User: How can a small helical protein grip a surface where greasy side chains lie among amides, charges and exposed backbone? The target is a tail assembly chaperone E/41/14-like protein from Flavobacteriales.

Target sequence: MANLEAKKDTKKQVSQEVIERVGGVERLQRIELPLDDDGNDFIEVIVCIPTRATMGEYLKYNNVNPAKAQDILVKNCLLTDKEQVLADDALFLTCVSALAELIPIRQKVIKKY

Starting minibinder: SRKRRRLQENIREARRVVVEKGMDEIFIEVLDGIGRRAAEAQTPKELRQTAINLKVVARFLMRQLPDDPDALRRLRPLRQ

Predicted structure:
């Protein structure tokens, strides 16, 4: 019973395999998605920063099937709680909005020249 | 509605940036599609989905113009 406390980690984690697949822990982000309209309850999920390839696919589907474009963004970037987020339109759209904020803008990375 | 008008104004501004900066024609096609969806939206949910669609595209545009302060200043507010 001594090791049960190590198994009671209350903070969501992803496996080392996932960390390696997405390119390192620095590419992960925790975001909180509201469960209600008042923002009293939330679910914490783990995402990865959208890649150039994911953004390219999003752009290609944008006019033909915008729901598919958003689905691609979420499915490629959401690493936890996929069933719950994909099943709830409010969580889904909030997740898309949050992922859009994570798309890097190189100016902010100090490449001013 | 007021939300539709603001969204349409934001789409038009993004389109002007694309034209003025000589960006790829695909971005014009994308923004025109978003504009049609904004005009056709019949519910607040559809308008919000279209606004999020513009937000994603605006971030793509900013990524293509990293050293253009004018473009970044004009596109940054469209992330709303």
């Amino acid at each position: 019973m001594a090791n049960l406390e190590a198994k009671k980690d209350t903070k969501k984690q992803v496996s080392q395999e996932v960390i390696e697949r997405v390119g390192g822990v620095e590419r992960l982000q925790r975001i909180e998605l509201p469960l209600d309209d008042d923002g009293n309850d939330f679910i914490e999920v783990i995402v990865c920063i959208p890649t150039r390839a994911t953004m390219g696919e999003y752009l290609k589907y944008n006019n033909v099937n915008p729901a598919k474009a958003q689905d691609i963004l979420v499915k490629n970037c959401l690493l936890t709680d996929k069933e719950q987020v994909l099943a709830d339109d409010a969580l889904f759209l909030t997740c898309v909005s949050a992922l859009a904020e994570l798309i890097p803008i190189r100016q902010k990375v100090i490449k001013k020249y | 509605s007021r939300k539709r008008r603001r969204l349409q104004e934001n789409i038009r501004e993004a389109r002007r940036v694309v034209v003025e900066k000589g960006m790829d024609e695909i971005f014009i096609e994308v923004l025109d599609g978003i504009g049609r969806r904004a005009a056709e939206a019949q519910t607040p949910k559809e308008l919000r989905q279209t606004a999020i669609n513009l937000k994603v595209v605006a971030r793509f545009l900013m990524r293509q113009l990293p050293d253009d302060p004018d473009a970044l200043r004009r596109l940054r507010p469209l992330r709303q």

Expert: It has to cover the nonpolar patches while giving partners to the polar groups it takes out of water. The starting design, our first baseline, does this mainly with its third helix. All structures and binding effects discussed here are computed, not measured.

User: What happens with G33L and M62W in the binder?

Expert: The pair is predicted to be strongly damaging. G33 on helix 2 only grazes target N63, while M62 on helix 3 rests against target I105. Both mutations add bulk, so crowding is plausible, but the variant has no reliable bound arrangement to inspect.

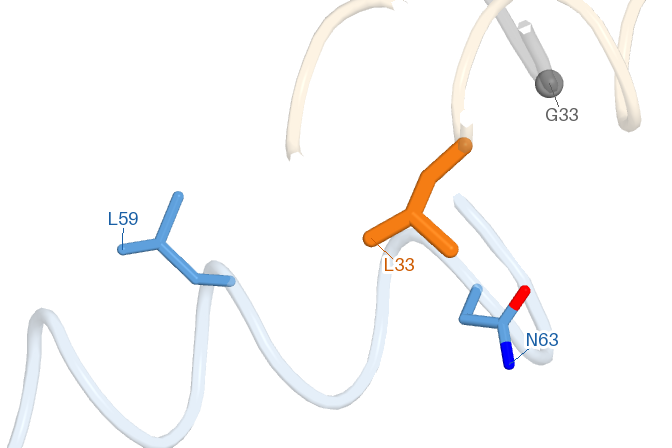
G33L is shown near target L59 and N63, with the old side chain gray, the new one orange and target residues blue. Dashes in these pictures mark polar contacts in a single prediction; the text counts only contacts that most of the models share.

User: How about K55S with R63E?

Expert: These are predicted to be damaging. On helix 3, K55 forms a salt bridge with target E101 and hydrogen-bonds to S97, while R63 bonds to the target's P104 backbone. The new placement is uncertain, and losing either set of interactions could matter.

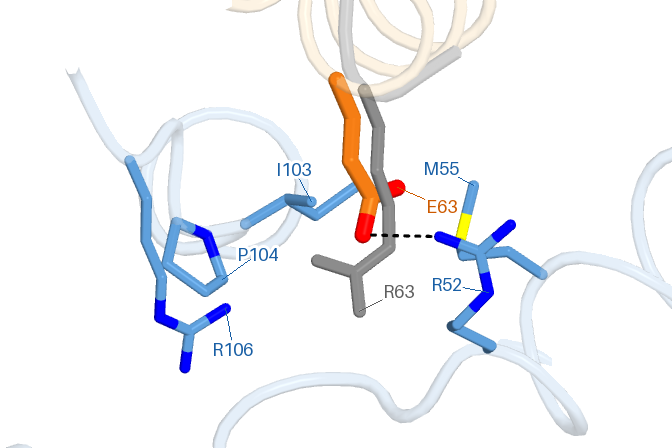
R63E is shown with target R52, P104 and R106.

User: And two prolines, R59P and L72P?

Expert: They are predicted to be tolerated, and the baseline stays. Proline at 59 keeps contact with target I103 and I105 but loses arginine's hydrogen bonds to the target backbone. Position 72, on helix 4, remains peripheral. The contacts do not explain why the lost bonds cost so little.

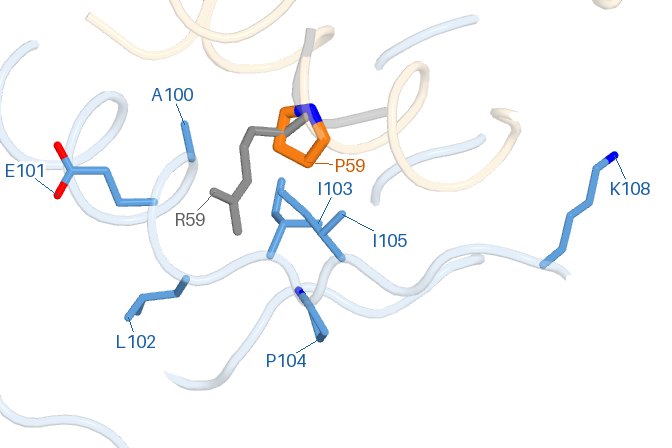
R59P appears beside target A100, E101, I103 and I105.

User: What do R37G and I52R do?

Expert: This variant is predicted to be severely damaging. R37 on helix 2 bonds to the target's N62 backbone, and I52 on helix 3 nestles against target L93, V96 and S97. No dependable complex emerges. Glycine removes a bonding side chain and arginine brings charge to a largely nonpolar patch, so either could be responsible.

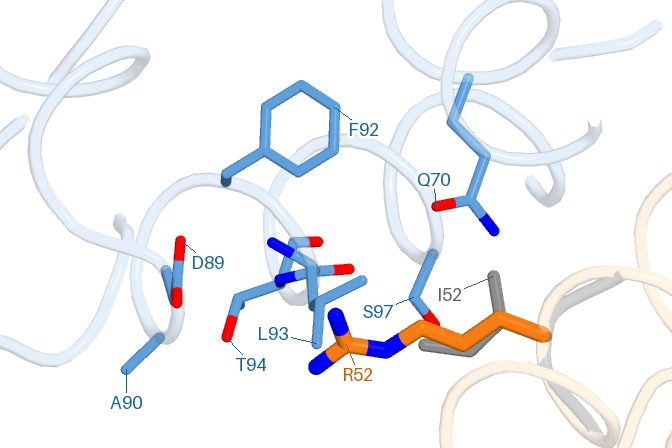
I52R, overlaid on the baseline's pose, is shown near target L93 and S97.

User: What about I26L and L72S?

Expert: Both together are predicted to be tolerated, without displacing the baseline. Neither side chain at binder position 26 steadily touches the target, and serine at 72 gives up only glancing contact with target I105 and Q107.

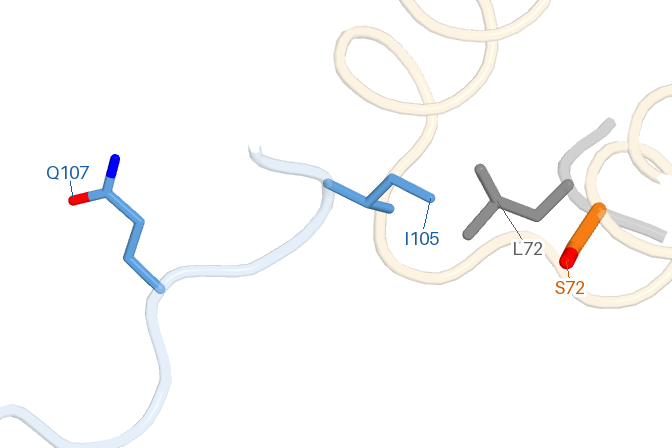
L72S is shown with target I105 and Q107.

User: And N53S with L72K?

Expert: That combination is predicted to be damaging. N53 on helix 3 hydrogen-bonds to target Y58 and N62, and serine may be too short to do so. The variant cannot be placed reliably, however, and the new charge at binder position 72 may contribute.

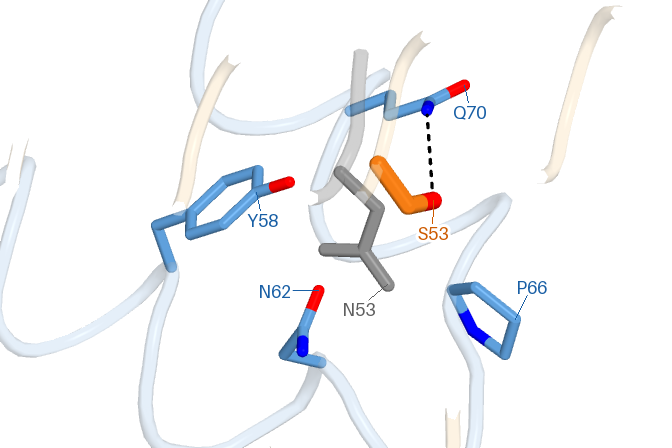
N53S appears with target Y58, N62 and Q70.

User: How do K55N and V56L fare?

Expert: They are predicted to be damaging. Asparagine cannot reproduce the salt bridge to target E101, and leucine may be too large where V56 fits against target Y58 and A100. With no trustworthy pose, both explanations are inferences.

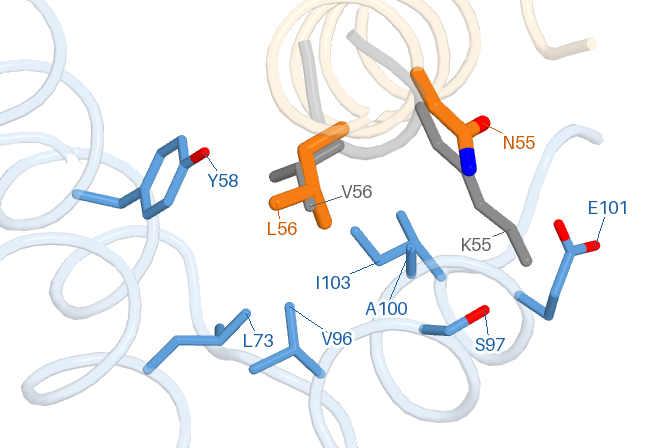
V56L and K55N are shown among target Y58, S97, A100 and E101.

User: What if V56L comes with L72R instead?

Expert: This too is predicted to be damaging, again with an unresolved pose. K55 is intact here, which strengthens the suspicion that binder position 56 has little spare room, though the arginine could also be at fault.

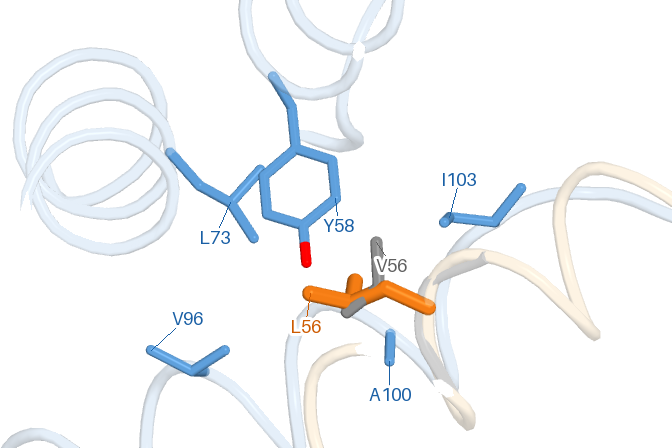
V56L is shown with target Y58, L73 and A100.

User: What comes of Q49F and R63S?

Expert: The pair is predicted to be strongly advantageous and becomes the baseline. On helix 3, Q49 leans on target L93, whereas phenylalanine covers target P66, A67 and Q70, a surface that plausibly suits a broad nonpolar ring. Serine at 63 gives up a bond to the target's P104 backbone but removes a positive charge near target R52. Both mutations may help.

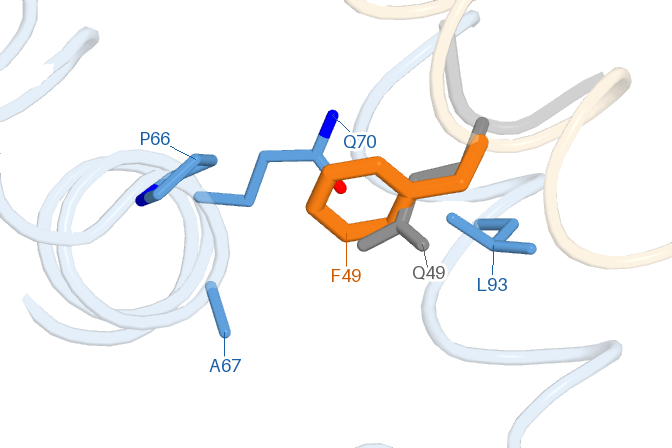
Q49F appears with target P66, A67, Q70 and L93.

User: And F49Q together with F60L?

Expert: Against the new baseline, this is predicted to be damaging. Glutamine returns to target L93, abandoning the patch the ring covers, while leucine at 60 still meets target M55 and L59. That points toward F49 mattering, though the smaller residue at 60 may also cost something.

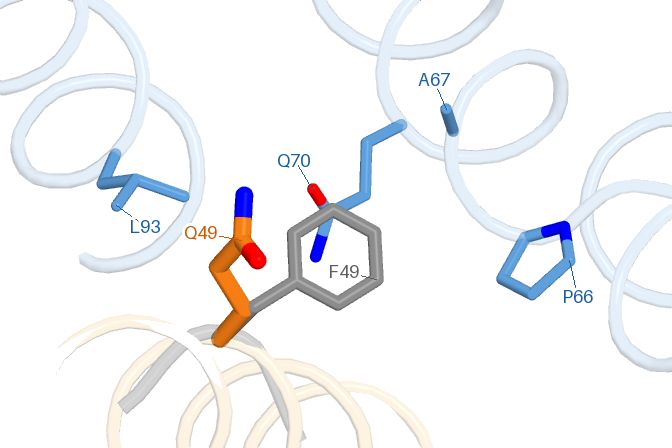
F49Q is shown beside target P66, A67, Q70 and L93.

User: What about E25P and P66A in the binder?

Expert: They are predicted to be tolerated, but are not carried forward. Position 25 has no lasting target contact either way. In the loop after helix 3, alanine preserves proline's contact with target R106 and its backbone hydrogen bond to Q107.

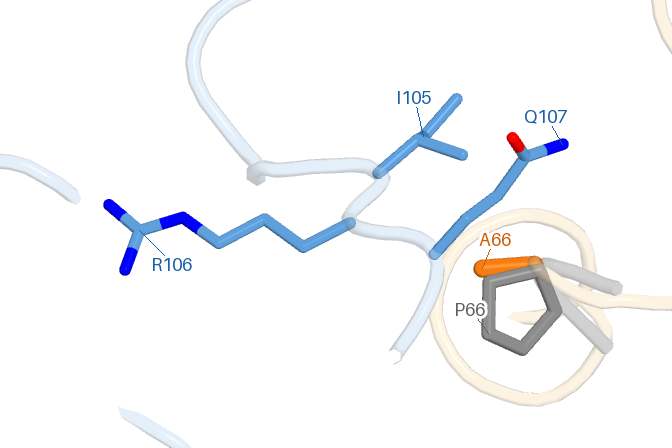
Binder P66A appears with target I105, R106 and Q107.

User: How does I34N with M62V compare?

Expert: It is predicted to be tolerated, leaving the baseline in place. Asparagine on helix 2 turns a faint contact with target N62 into a hydrogen bond, and valine still touches target I105. The binder's loop loses interactions with target R106, Q107 and K108, so gains and losses may cancel.

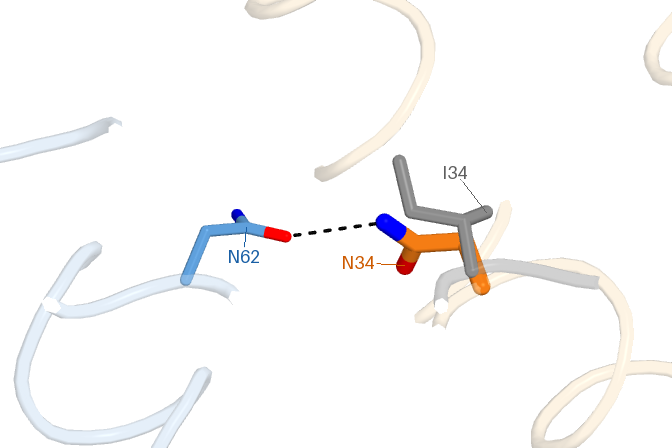
I34N is shown next to target N62.

User: And the binder mutations N53G and P66G?

Expert: These are predicted to be strongly damaging. Position 53 loses its hydrogen bond to target Y58, and the loop loses its bonds to target Q107 and K108. Glycine's flexibility may also loosen both helix and loop.

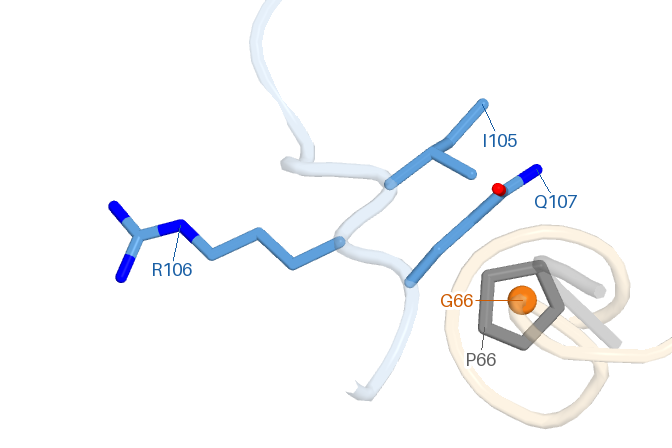
Binder P66G is shown with target I105, R106 and Q107.

User: What do E29Y and N53Q give?

Expert: The variant is predicted to be damaging. Tyrosine on helix 2 keeps the backbone bond to target N63 and adds packing there. The longer glutamine bonds to target N62 instead of Y58, while binder R37 loses its bond to the N62 backbone, suggesting a disturbed polar network.

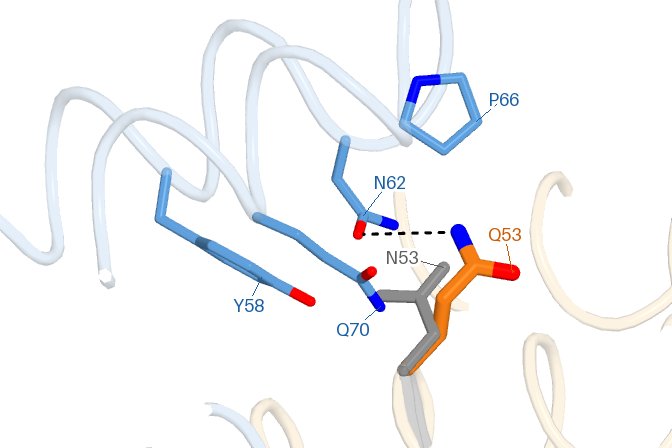
N53Q appears among target Y58, N62 and Q70.

User: And E29F with V56N?

Expert: Together they are predicted to be severely damaging. V56 sits among target Y58, L73 and A100, where an amide would probably shed water with little in return. No convincing pose remains, so the share due to E29F, near target N63, is unknown.

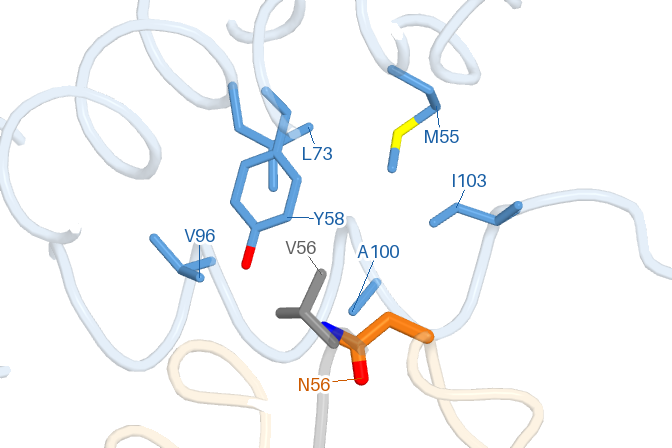
V56N is shown with target Y58, L73 and A100.

User: What happens with K45F and N53D?

Expert: This pair is predicted to be advantageous and joins the baseline. Early in helix 3, phenylalanine gives up lysine's salt bridge to target D89 but lies against both D89 and L93. Aspartate keeps the bond to target Y58 and adds one to Q70, perhaps because it accepts hydrogen bonds well at asparagine's length. The two contributions cannot be separated.

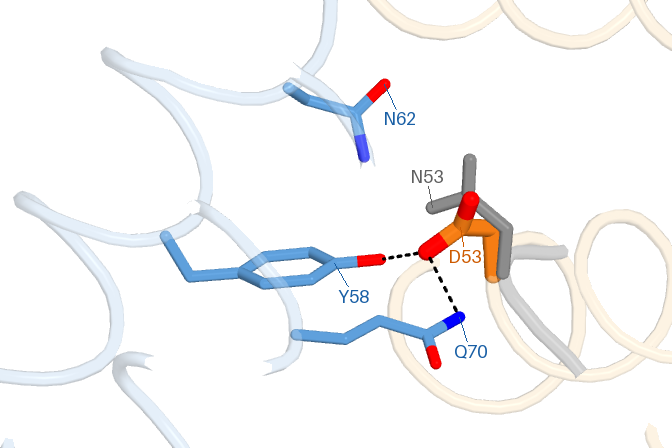
N53D appears with target Y58, N62 and Q70.

User: How about R37F and I52L?

Expert: They are predicted to be strongly damaging. Phenylalanine still touches target P66 but cannot make arginine's hydrogen bonds to N62 and N63. Leucine retains target L93 and S97 but loses V96, so side-chain branching may matter too.

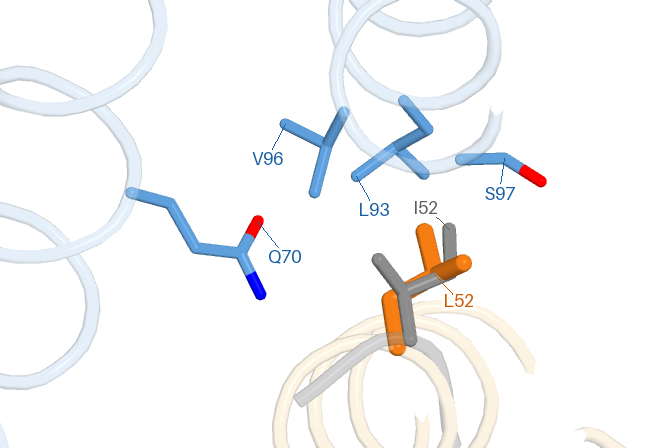
I52L is shown against target L93, V96 and S97.

User: And I34Q with P66I in the binder?

Expert: This variant is predicted to be severely damaging. I34 only brushes target N62 and N63, while the proline lies against target R106 and Q107. A branched residue might distort the loop, but without a credible pose the cause stays open.

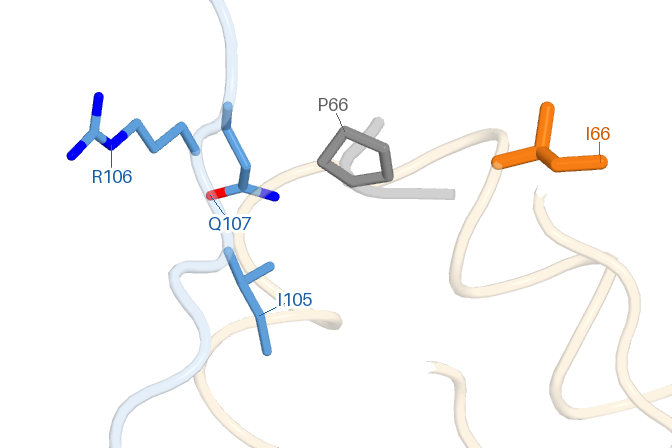
Binder P66I, overlaid on the baseline's pose, appears near target I105, R106 and Q107.

User: Which design comes out best overall?

Expert: The one carrying K45F, Q49F, N53D and R63S. It is predicted to bind far better than the start, with a confidently modelled interface.

Its sequence: SRKRRRLQENIREARRVVVEKGMDEIFIEVLDGIGRRAAEAQTPFELRFTAIDLKVVARFLMSQLPDDPDALRRLRPLRQ

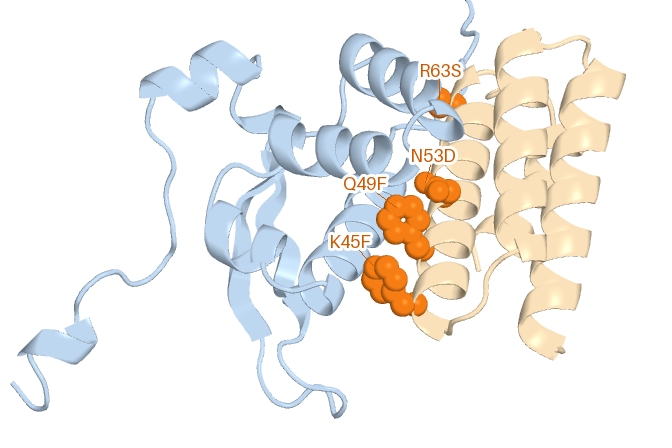
The whole complex shows the target in pale blue and the binder in pale orange, with side chains that differ from the start as orange spheres.

User: So what does this target want from a binder?

Expert: The predictions favor a nonpolar face on helix 3: F45 and F49 over target L93, with F49 also reaching A67 and Q70, branched I52 against V96, compact V56 among Y58, L73 and A100, and F60 on M55 and L59. Around that face they favor polar partners: a short acceptor at 53 for target Y58 and Q70, R37 for N62 and N63, and K55 for E101. Small serine suits binder position 63, and proline or alanine suits 66.

Because the mutations come in pairs, these assignments are inferences. Within that limit, the predictions argue against charge at binder position 52, a larger or polar residue at 56, a shorter or longer one at 53, removing the basic side chains at 37 and 55, glycine or isoleucine at 66, and added bulk at 33 and 62 together.